# Design review: a nanobody against a UPF0033 domain-containing protein

The target was a UPF0033 domain-containing protein from Sulfolobaceae.

Target sequence: MKIVVDLIGLCCSVPQMIVYSKLKKMKDTDLLEIIVEKNSSQDRDVINVIQHFNVYVETEFLDDKVIYRVRKMT

Starting nanobody, numbered sequentially along the chain: QVQLQESGGGLVQAGGSLRLSCAASGRTFSLFRMGWFRKAPGKEREFVAAIRLGGGRTYYADSVKGRFAFSRDNAKNTVYLQMNSLKPEDTAVYYCVASHHLGRPPSRDDEYDYWGQGTQVTVSS

The predicted pose of the binder on its target:
Amino acid sequence: MKIVVDLIGLCCSVPQMIVYSKLKKMKDTDLLEIIVEKNSSQDRDVINVIQHFNVYVETEFLDDKVIYRVRKMT
Amino acid sequence: QVQLQESGGGLVQAGGSLRLSCAASGRTFSLFRMGWFRKAPGKEREFVAAIRLGGGRTYYADSVKGRFAFSRDNAKNTVYLQMNSLKPEDTAVYYCVASHHLGRPPSRDDEYDYWGQGTQVTVSS
Repeated sequence: MKIVVDLIGLCCSVPQMIVYSKLKKMKDTDLLEIIVEKNSSQDRDVINVIQHFNVYVETEFLDDKVIYRVRKMT
Repeated sequence: QVQLQESGGGLVQAGGSLRLSCAASGRTFSLFRMGWFRKAPGKEREFVAAIRLGGGRTYYADSVKGRFAFSRDNAKNTVYLQMNSLKPEDTAVYYCVASHHLGRPPSRDDEYDYWGQGTQVTVSS
């Protein structure tokens, strides 16, 4: 299932808490699309959370945002 | 953007050792993988080794398993390739590579976004 997580405009610890929860509940067939403000503290914090999970990641850079497309390793 | 700088190449006798280093700078926090490829004259580029920056899982080409060891300095965005028991066939230009992706095959050269300038390793008999 495709799950879109738009974090634009969210602050503080909220983005990493959301991403951690989604990654922890992720099923084998899920695609998780995570959208962050480019080069922000969100961007750094989300990457740090993703690094703790055994997942595949594709990264798309846009002008003002980054999309991380995450799939579970099987 | 990310810049990669290799060091540690040189001339060594067969059976000897060298340690390659690669320092990454720029937008390094979003790198997921770093690695090494090599290019010998008259051959296509060949995968050597890779490391997943989260968790440190390593991958090696069969031709270098047991002889080469990949490691990372956690304090810096620097990776190392310890090359032991070097053979003349290891002679090549070694390229540091890095990616904003974690794809399934670390051995594919089109999975890497950034390439260093290369460092020459020459193994004499």

Nothing was tested at the bench, so all structures and effects on binding are a model's predictions.

## The CDR loops against the target's helix and strand

Round 1 made the edits F32→K, L102→I and R104→I. In CDR1, F32 had rested against target I47, I50, Q51 and V57. In CDR3, L102 had formed a backbone-to-backbone hydrogen bond with target V57, while R104 had no lasting contact. Predicted affinity fell far below that of the starting design, which remained the parent sequence. The variant could not be placed reliably. A charged lysine on a largely hydrophobic patch was a plausible cause, though no edit was tested alone.

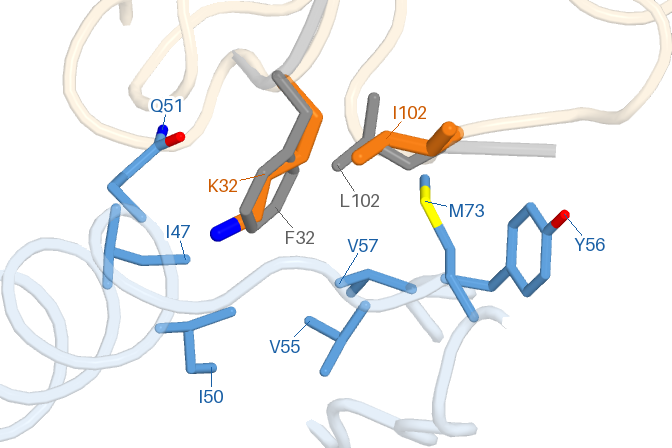
F32→K and L102→I overlaid on the parent's pose near target I47, I50, Q51 and V57, with old side chains gray, new ones orange and target residues blue. Here and below, any dashes link polar atoms that lie close in one sampled model; the discussion ignores those that don't recur across predictions.

Round 2 tried S30→Y in CDR1, where serine had only grazed target I47, F61 and Y68. The prediction was essentially no change in binding, and the edit was dropped. Tyrosine hydrogen-bonded to target N39 and D43 and lay against I47, F61, V66 and Y68. However, binder R27 lost its salt bridge to target D43 and its contact with F61, so gains and losses may have cancelled.

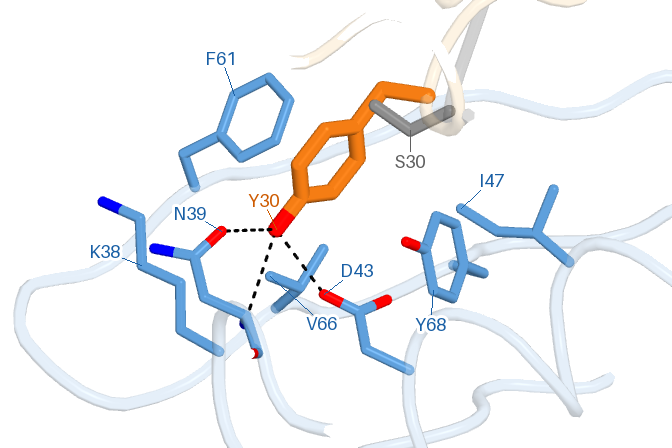
S30→Y with target N39, D43, I47, F61, V66 and Y68.

Round 3 made R104→P, replacing a CDR3 arginine with no stable partner. The binder bearing it was predicted to stick better and became the parent sequence. Proline settled against target Y56, and binder F32 reached target Y68. Proline rings stack well on aromatic side chains and restrict the backbone, and either effect could have helped.

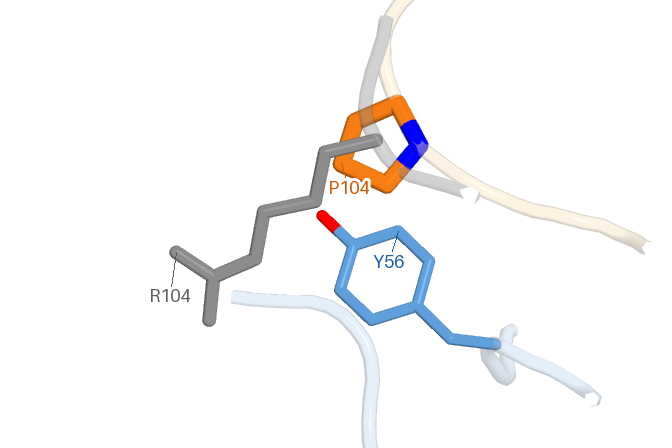
R104→P with target Y56.

Round 4 combined F32→I with the CDR2 edits L53→Y and G54→L. F32 had covered the patch around target I47 and V57, L53 had brushed target Q51, and G54 had hydrogen-bonded to Q51 through its backbone. With these edits, affinity was expected to fall, and they were discarded. No dependable binding mode emerged. Losing the aromatic ring or crowding CDR2 could each have been responsible.

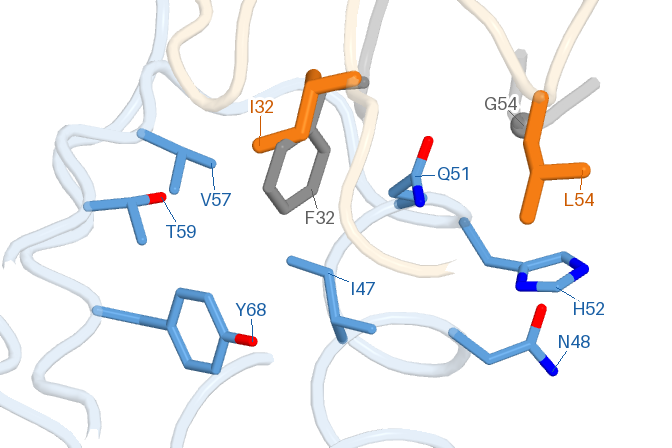
F32→I and G54→L with target I47, Q51, H52 and V57.

## CDR1 beside target D43

Round 5 introduced F29→W, S30→R and G103→R. F29 had leaned on target D43, R44 and I47, while S30 had skimmed I47, F61 and Y68, and G103 had skimmed Y56. Modelled binding improved greatly, and this became the parent sequence. W29 extended its contacts to target N39, and R103 lay against target E58. R30 formed a salt bridge with target D43, hydrogen-bonded to N39 and Y68, and ran along I47 and F61. Arginine's greasy stem and charged tip seemed suited to that mixed site, but this round could not divide the credit.

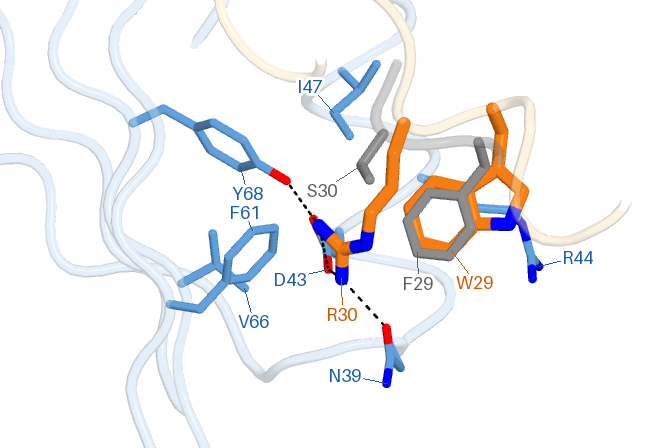
F29→W and S30→R with target N39, D43, R44, I47, F61 and Y68.

Round 6 tried W29→F, L31→I and L102→M. W29 had spanned target N39, D43, R44 and I47, L31 had made a backbone hydrogen bond to Q51, and L102 had held V57. Computed affinity diminished sharply, so the parent sequence stayed. Both backbone bonds survived and M102 reached target Y56 and M73, but F29 missed N39 and I47, and binder G54 lost its bond to Q51. The smaller ring may have contributed.

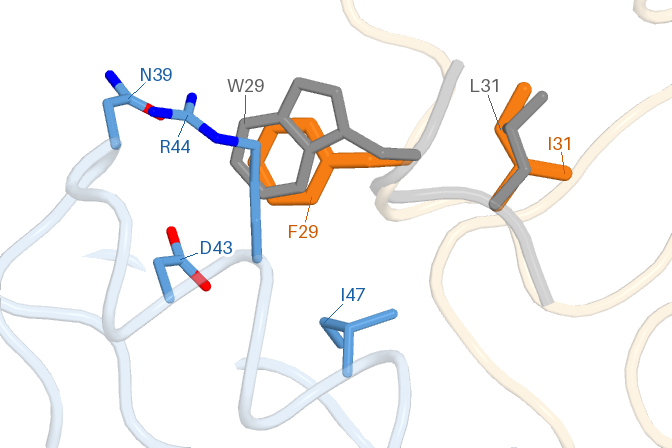
W29→F and L31→I with target N39, D43, R44 and I47.

Round 7 made R27→K, L31→V and R57→K. R27 had hydrogen-bonded to target N39, L31 had bonded to Q51 through its backbone, and CDR2's R57 had just reached target N54. The model gave a binder about as good as the parent sequence, which was kept. K27 and V31 preserved the hydrogen bonds, and K57 had no regular contact. A backbone interaction probably leaves some freedom in the side chain at 31.

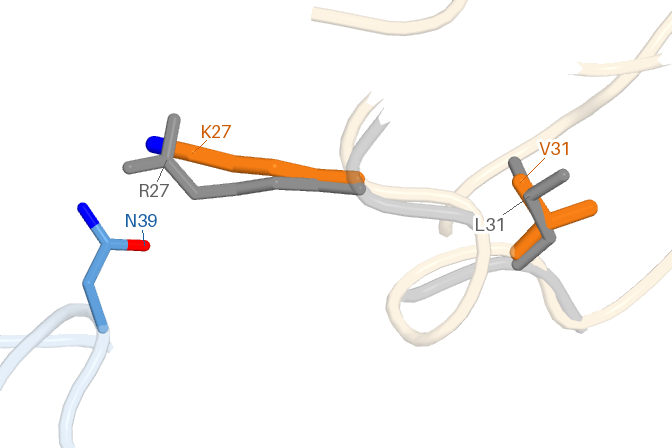
R27→K and L31→V with target N39.

## CDR3 along the target strand, with CDR1 alongside

Round 8 brought in R52→N, H100→M and L102→R. R52 had hydrogen-bonded to the backbone of target F53, H100 had made a backbone bond to T59 and touched F61, and L102 had paired with V57. This binder was predicted to hold the target more tightly and became the parent sequence. N52 only grazed target M73, while M100 kept the T59 bond and F61 contact. R102 retained the V57 pairing, lay against M73, and hydrogen-bonded to the backbone of target Q51, F53 and V55. Carbonyls exposed at a helix end suit arginine, which may explain the gain, although the edits came together.

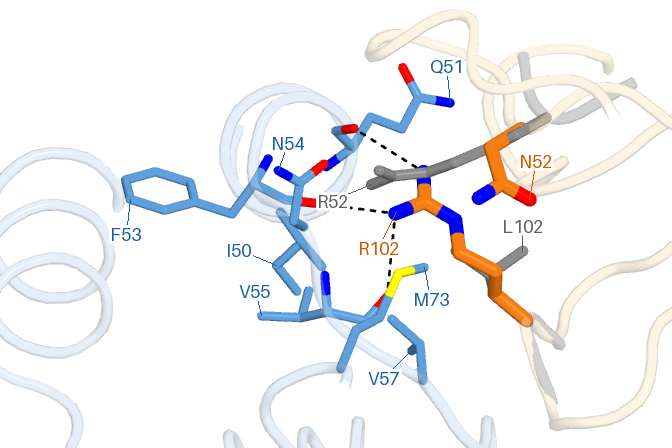
L102→R and R52→N with target Q51, F53, V55, V57 and M73.

Round 9 restored starting residues through R30→S, R102→L and R103→G. These arginines had engaged target D43, the backbone around F53, and E58, respectively. Without them, affinity was expected to drop steeply, and the edits were rejected. The model found no convincing placement, suggesting that the design had come to depend on these arginines as a group.

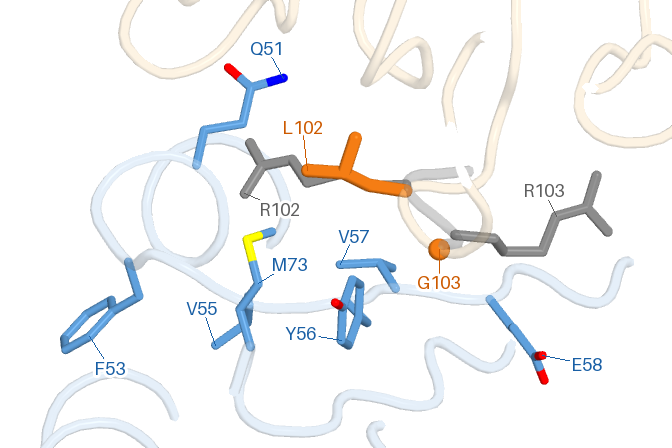
R102→L and R103→G with target Q51, F53, V55, V57 and E58.

Round 10 combined R30→S, F32→L and M100→F. R30 had bridged to target D43, F32 had covered I47, I50, Q51, V57 and Y68, and M100 had met T59 and F61. Predicted binding deteriorated badly, leaving the parent sequence in place. F100 kept the old contacts, but S30 had no lasting partner and L32 fell short of target I50 and Y68. Binder R27 took over the D43 salt bridge, apparently without making up for the losses.

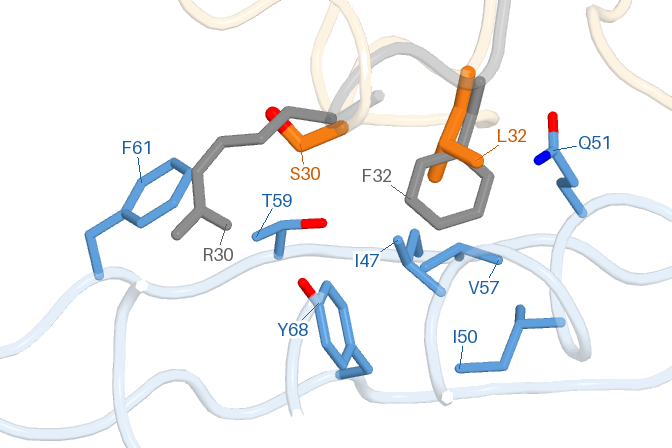
F32→L and R30→S with target I47, I50, Q51, V57, F61 and Y68.

Round 11 made R30→S alone, removing the side chain that had linked target N39, D43, I47, F61 and Y68. Modelled affinity was greatly reduced, and arginine stayed. Serine merely brushed target I47, presumably too short to span the site. This isolated R30 as a major contributor and could account for much of the loss in rounds 9 and 10.

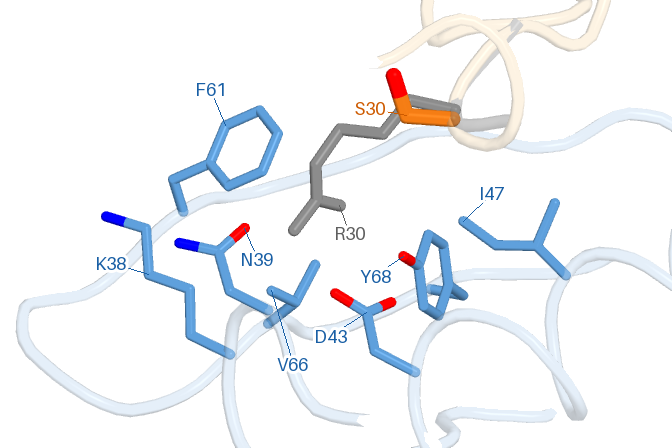
R30→S with target N39, D43, I47, F61 and Y68.

## Around target Q51 and Y56

Round 12 tried L31→P, G54→T and P104→L. L31 had made its backbone bond to target Q51, G54 had lightly touched Q51 and H52, and P104 had rested on Y56. The prediction was a far worse binder, which was set aside. Its position on the target was uncertain. Proline lacks a backbone NH and could have disrupted the bond at 31, but the other edits were also suspect.

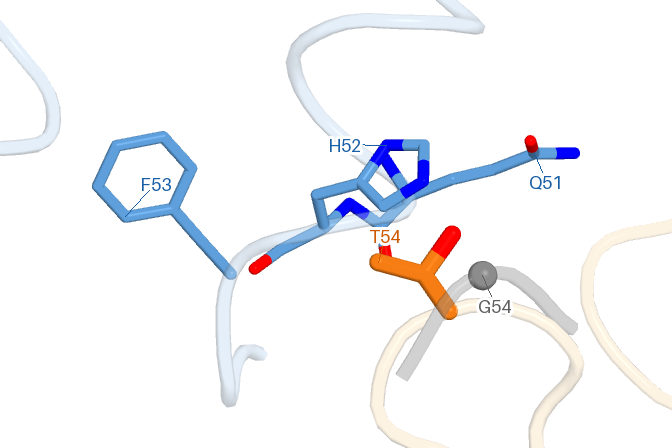
G54→T overlaid on the parent's pose beside target Q51, H52 and F53.

Round 13 made R30→F, L53→Y and P104→L. R30 had paired with target D43, L53 had grazed Q51, and P104 had sat against Y56. This binder was predicted to stick far less well and was not kept. No trustworthy complex was obtained. Phenylalanine cannot replace arginine's salt bridge or hydrogen bonds, which offered one likely reason.

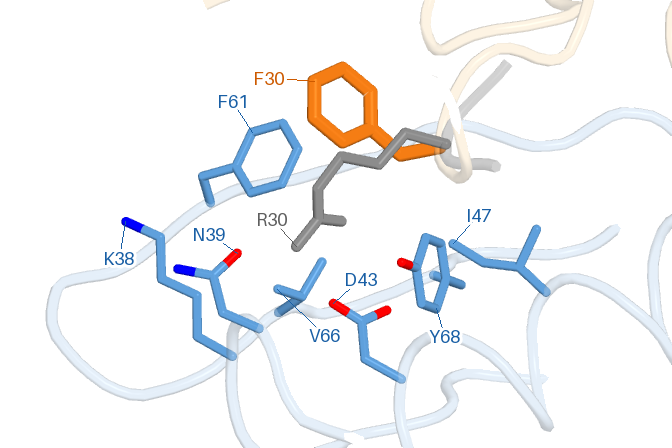
R30→F with target N39, D43, I47, F61 and Y68.

Round 14 tested R102→E alone, at the arginine that had bonded to the backbone of target Q51, F53 and V55. With glutamate there, affinity was expected to fall heavily, so R102 was retained. E102 still paired with target V57 and now touched Y56, but the side-chain hydrogen bonds vanished. A carboxylate cannot donate to carbonyl oxygens and was probably repelled by them.

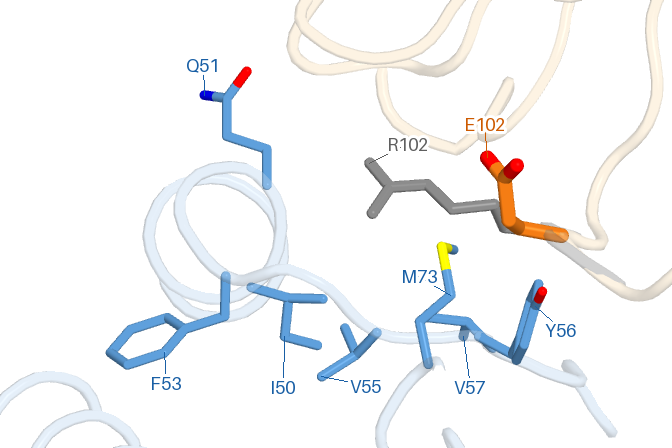
R102→E with target Q51, F53, V55, Y56 and V57.

Round 15 combined R57→K, R102→F and R103→H. R57 had skimmed target M73, R102 had bonded to the backbone around F53, and R103 had lain against E58. Computed binding weakened greatly, and the parent sequence stood. K57 lost contact, while H103 still met target E58. F102 kept V57 and M73 but lost the side-chain hydrogen bonds, again suggesting that donors mattered there, though the edit was not isolated.

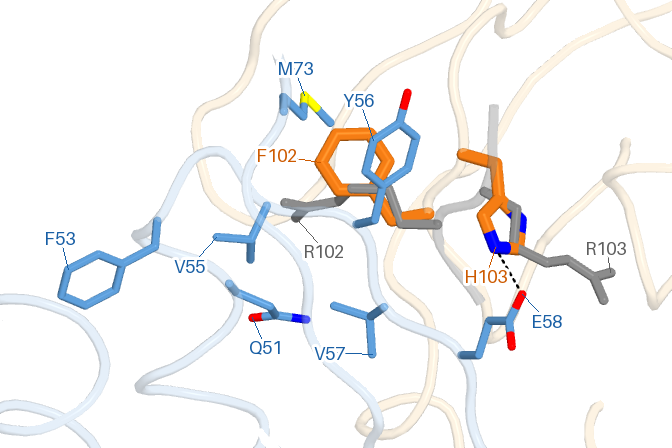
R102→F and R103→H with target Q51, F53, V55, E58 and M73.

Round 16 introduced F32→Y, Y59→N and P104→Q. F32 had occupied the patch around target I50, CDR2's Y59 had brushed target M73, and P104 had leaned on Y56. Predicted affinity was far lower, and the edits were dropped. The model could not settle on a complex. Burying a hydroxyl at 32 or losing the proline may each have been costly.

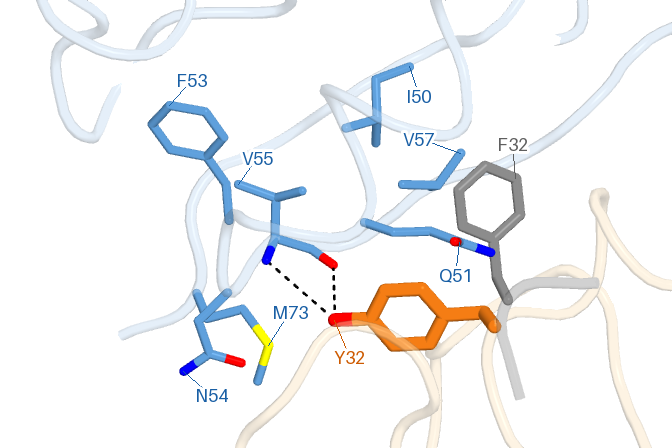
F32→Y with target I50, Q51, F53 and V57.

Round 17 made only L53→T, at a CDR2 leucine in slight contact with target Q51. The model gave a much weaker binder, so leucine stayed. No reliable placement remained, and such a marginal contact did not explain the loss. L53 may have supported the shape of the binder's loops.

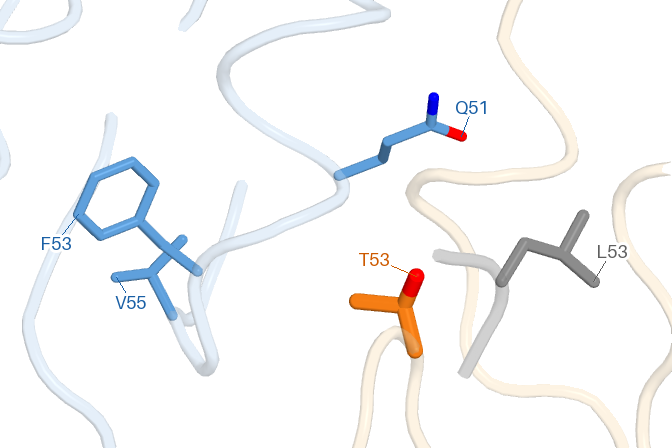
L53→T with target Q51, F53 and V55.

Round 18 combined F32→Y, L53→F and R102→L. F32 had covered target I47, I50 and V57, L53 had grazed Q51, and R102 had bonded to the backbone around F53. The resulting binder was predicted to hold on far more weakly and was discarded. Its binding mode was unresolved. Rounds 14 and 17 had shown positions 102 and 53 to be sensitive, so the tyrosine could not be singled out.

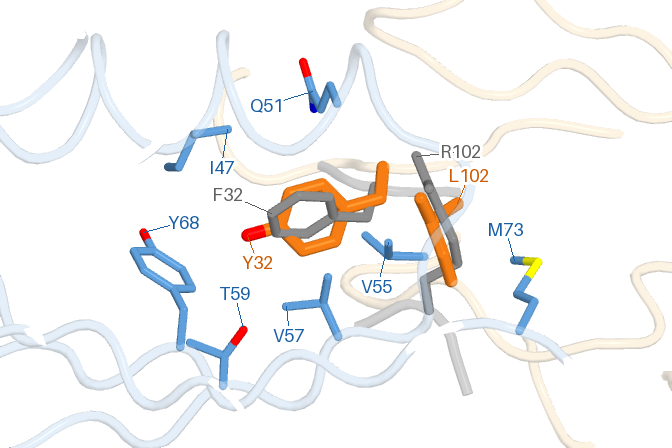
F32→Y and R102→L with target I47, Q51, V55, V57 and M73.

## The interface as a whole

The best design came from round 8 and carried F29→W, S30→R, R52→N, H100→M, L102→R, G103→R and R104→P. It was predicted to bind far better than the starting nanobody, with a confidently modelled interface.

Final sequence: QVQLQESGGGLVQAGGSLRLSCAASGRTWRLFRMGWFRKAPGKEREFVAAINLGGGRTYYADSVKGRFAFSRDNAKNTVYLQMNSLKPEDTAVYYCVASMHRRPPPSRDDEYDYWGQGTQVTVSS

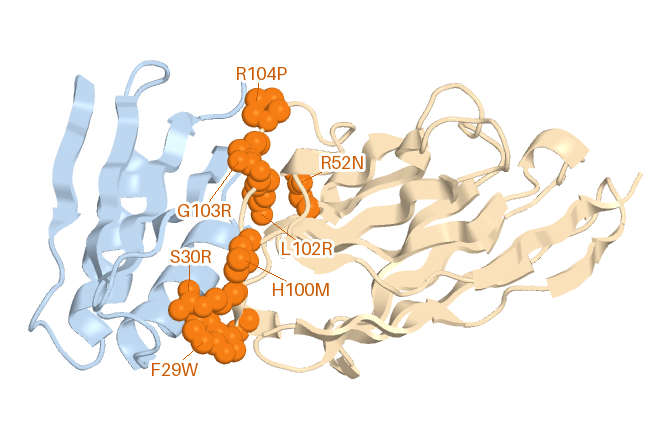
The final complex, with the target pale blue, the binder pale orange and side chains that differ from the start as orange spheres.

The predictions favored arginine at binder positions 30 and 102, each supported by a single-edit comparison. R30 paired with target D43 while lying along I47 and F61, and R102 offered hydrogen bonds to the backbone of target Q51, F53 and V55. Proline at 104, against target Y56, also helped on its own.

On evidence from combined edits only, they favored a large aromatic at 29 over the target helix, phenylalanine at 32 on the I47, I50 and V57 patch, and arginine at 103 beside target E58. Binder positions 31, 100 and 102 used their backbones to bond with target Q51, T59 and V57, and conservative edits at 27, 31 and 57 were tolerated together.

The predictions argued against serine in place of R30, an acid at 102 and threonine in place of L53, despite that leucine's slight contact. Every variant that replaced F32 or P104 also did worse, though always alongside other edits.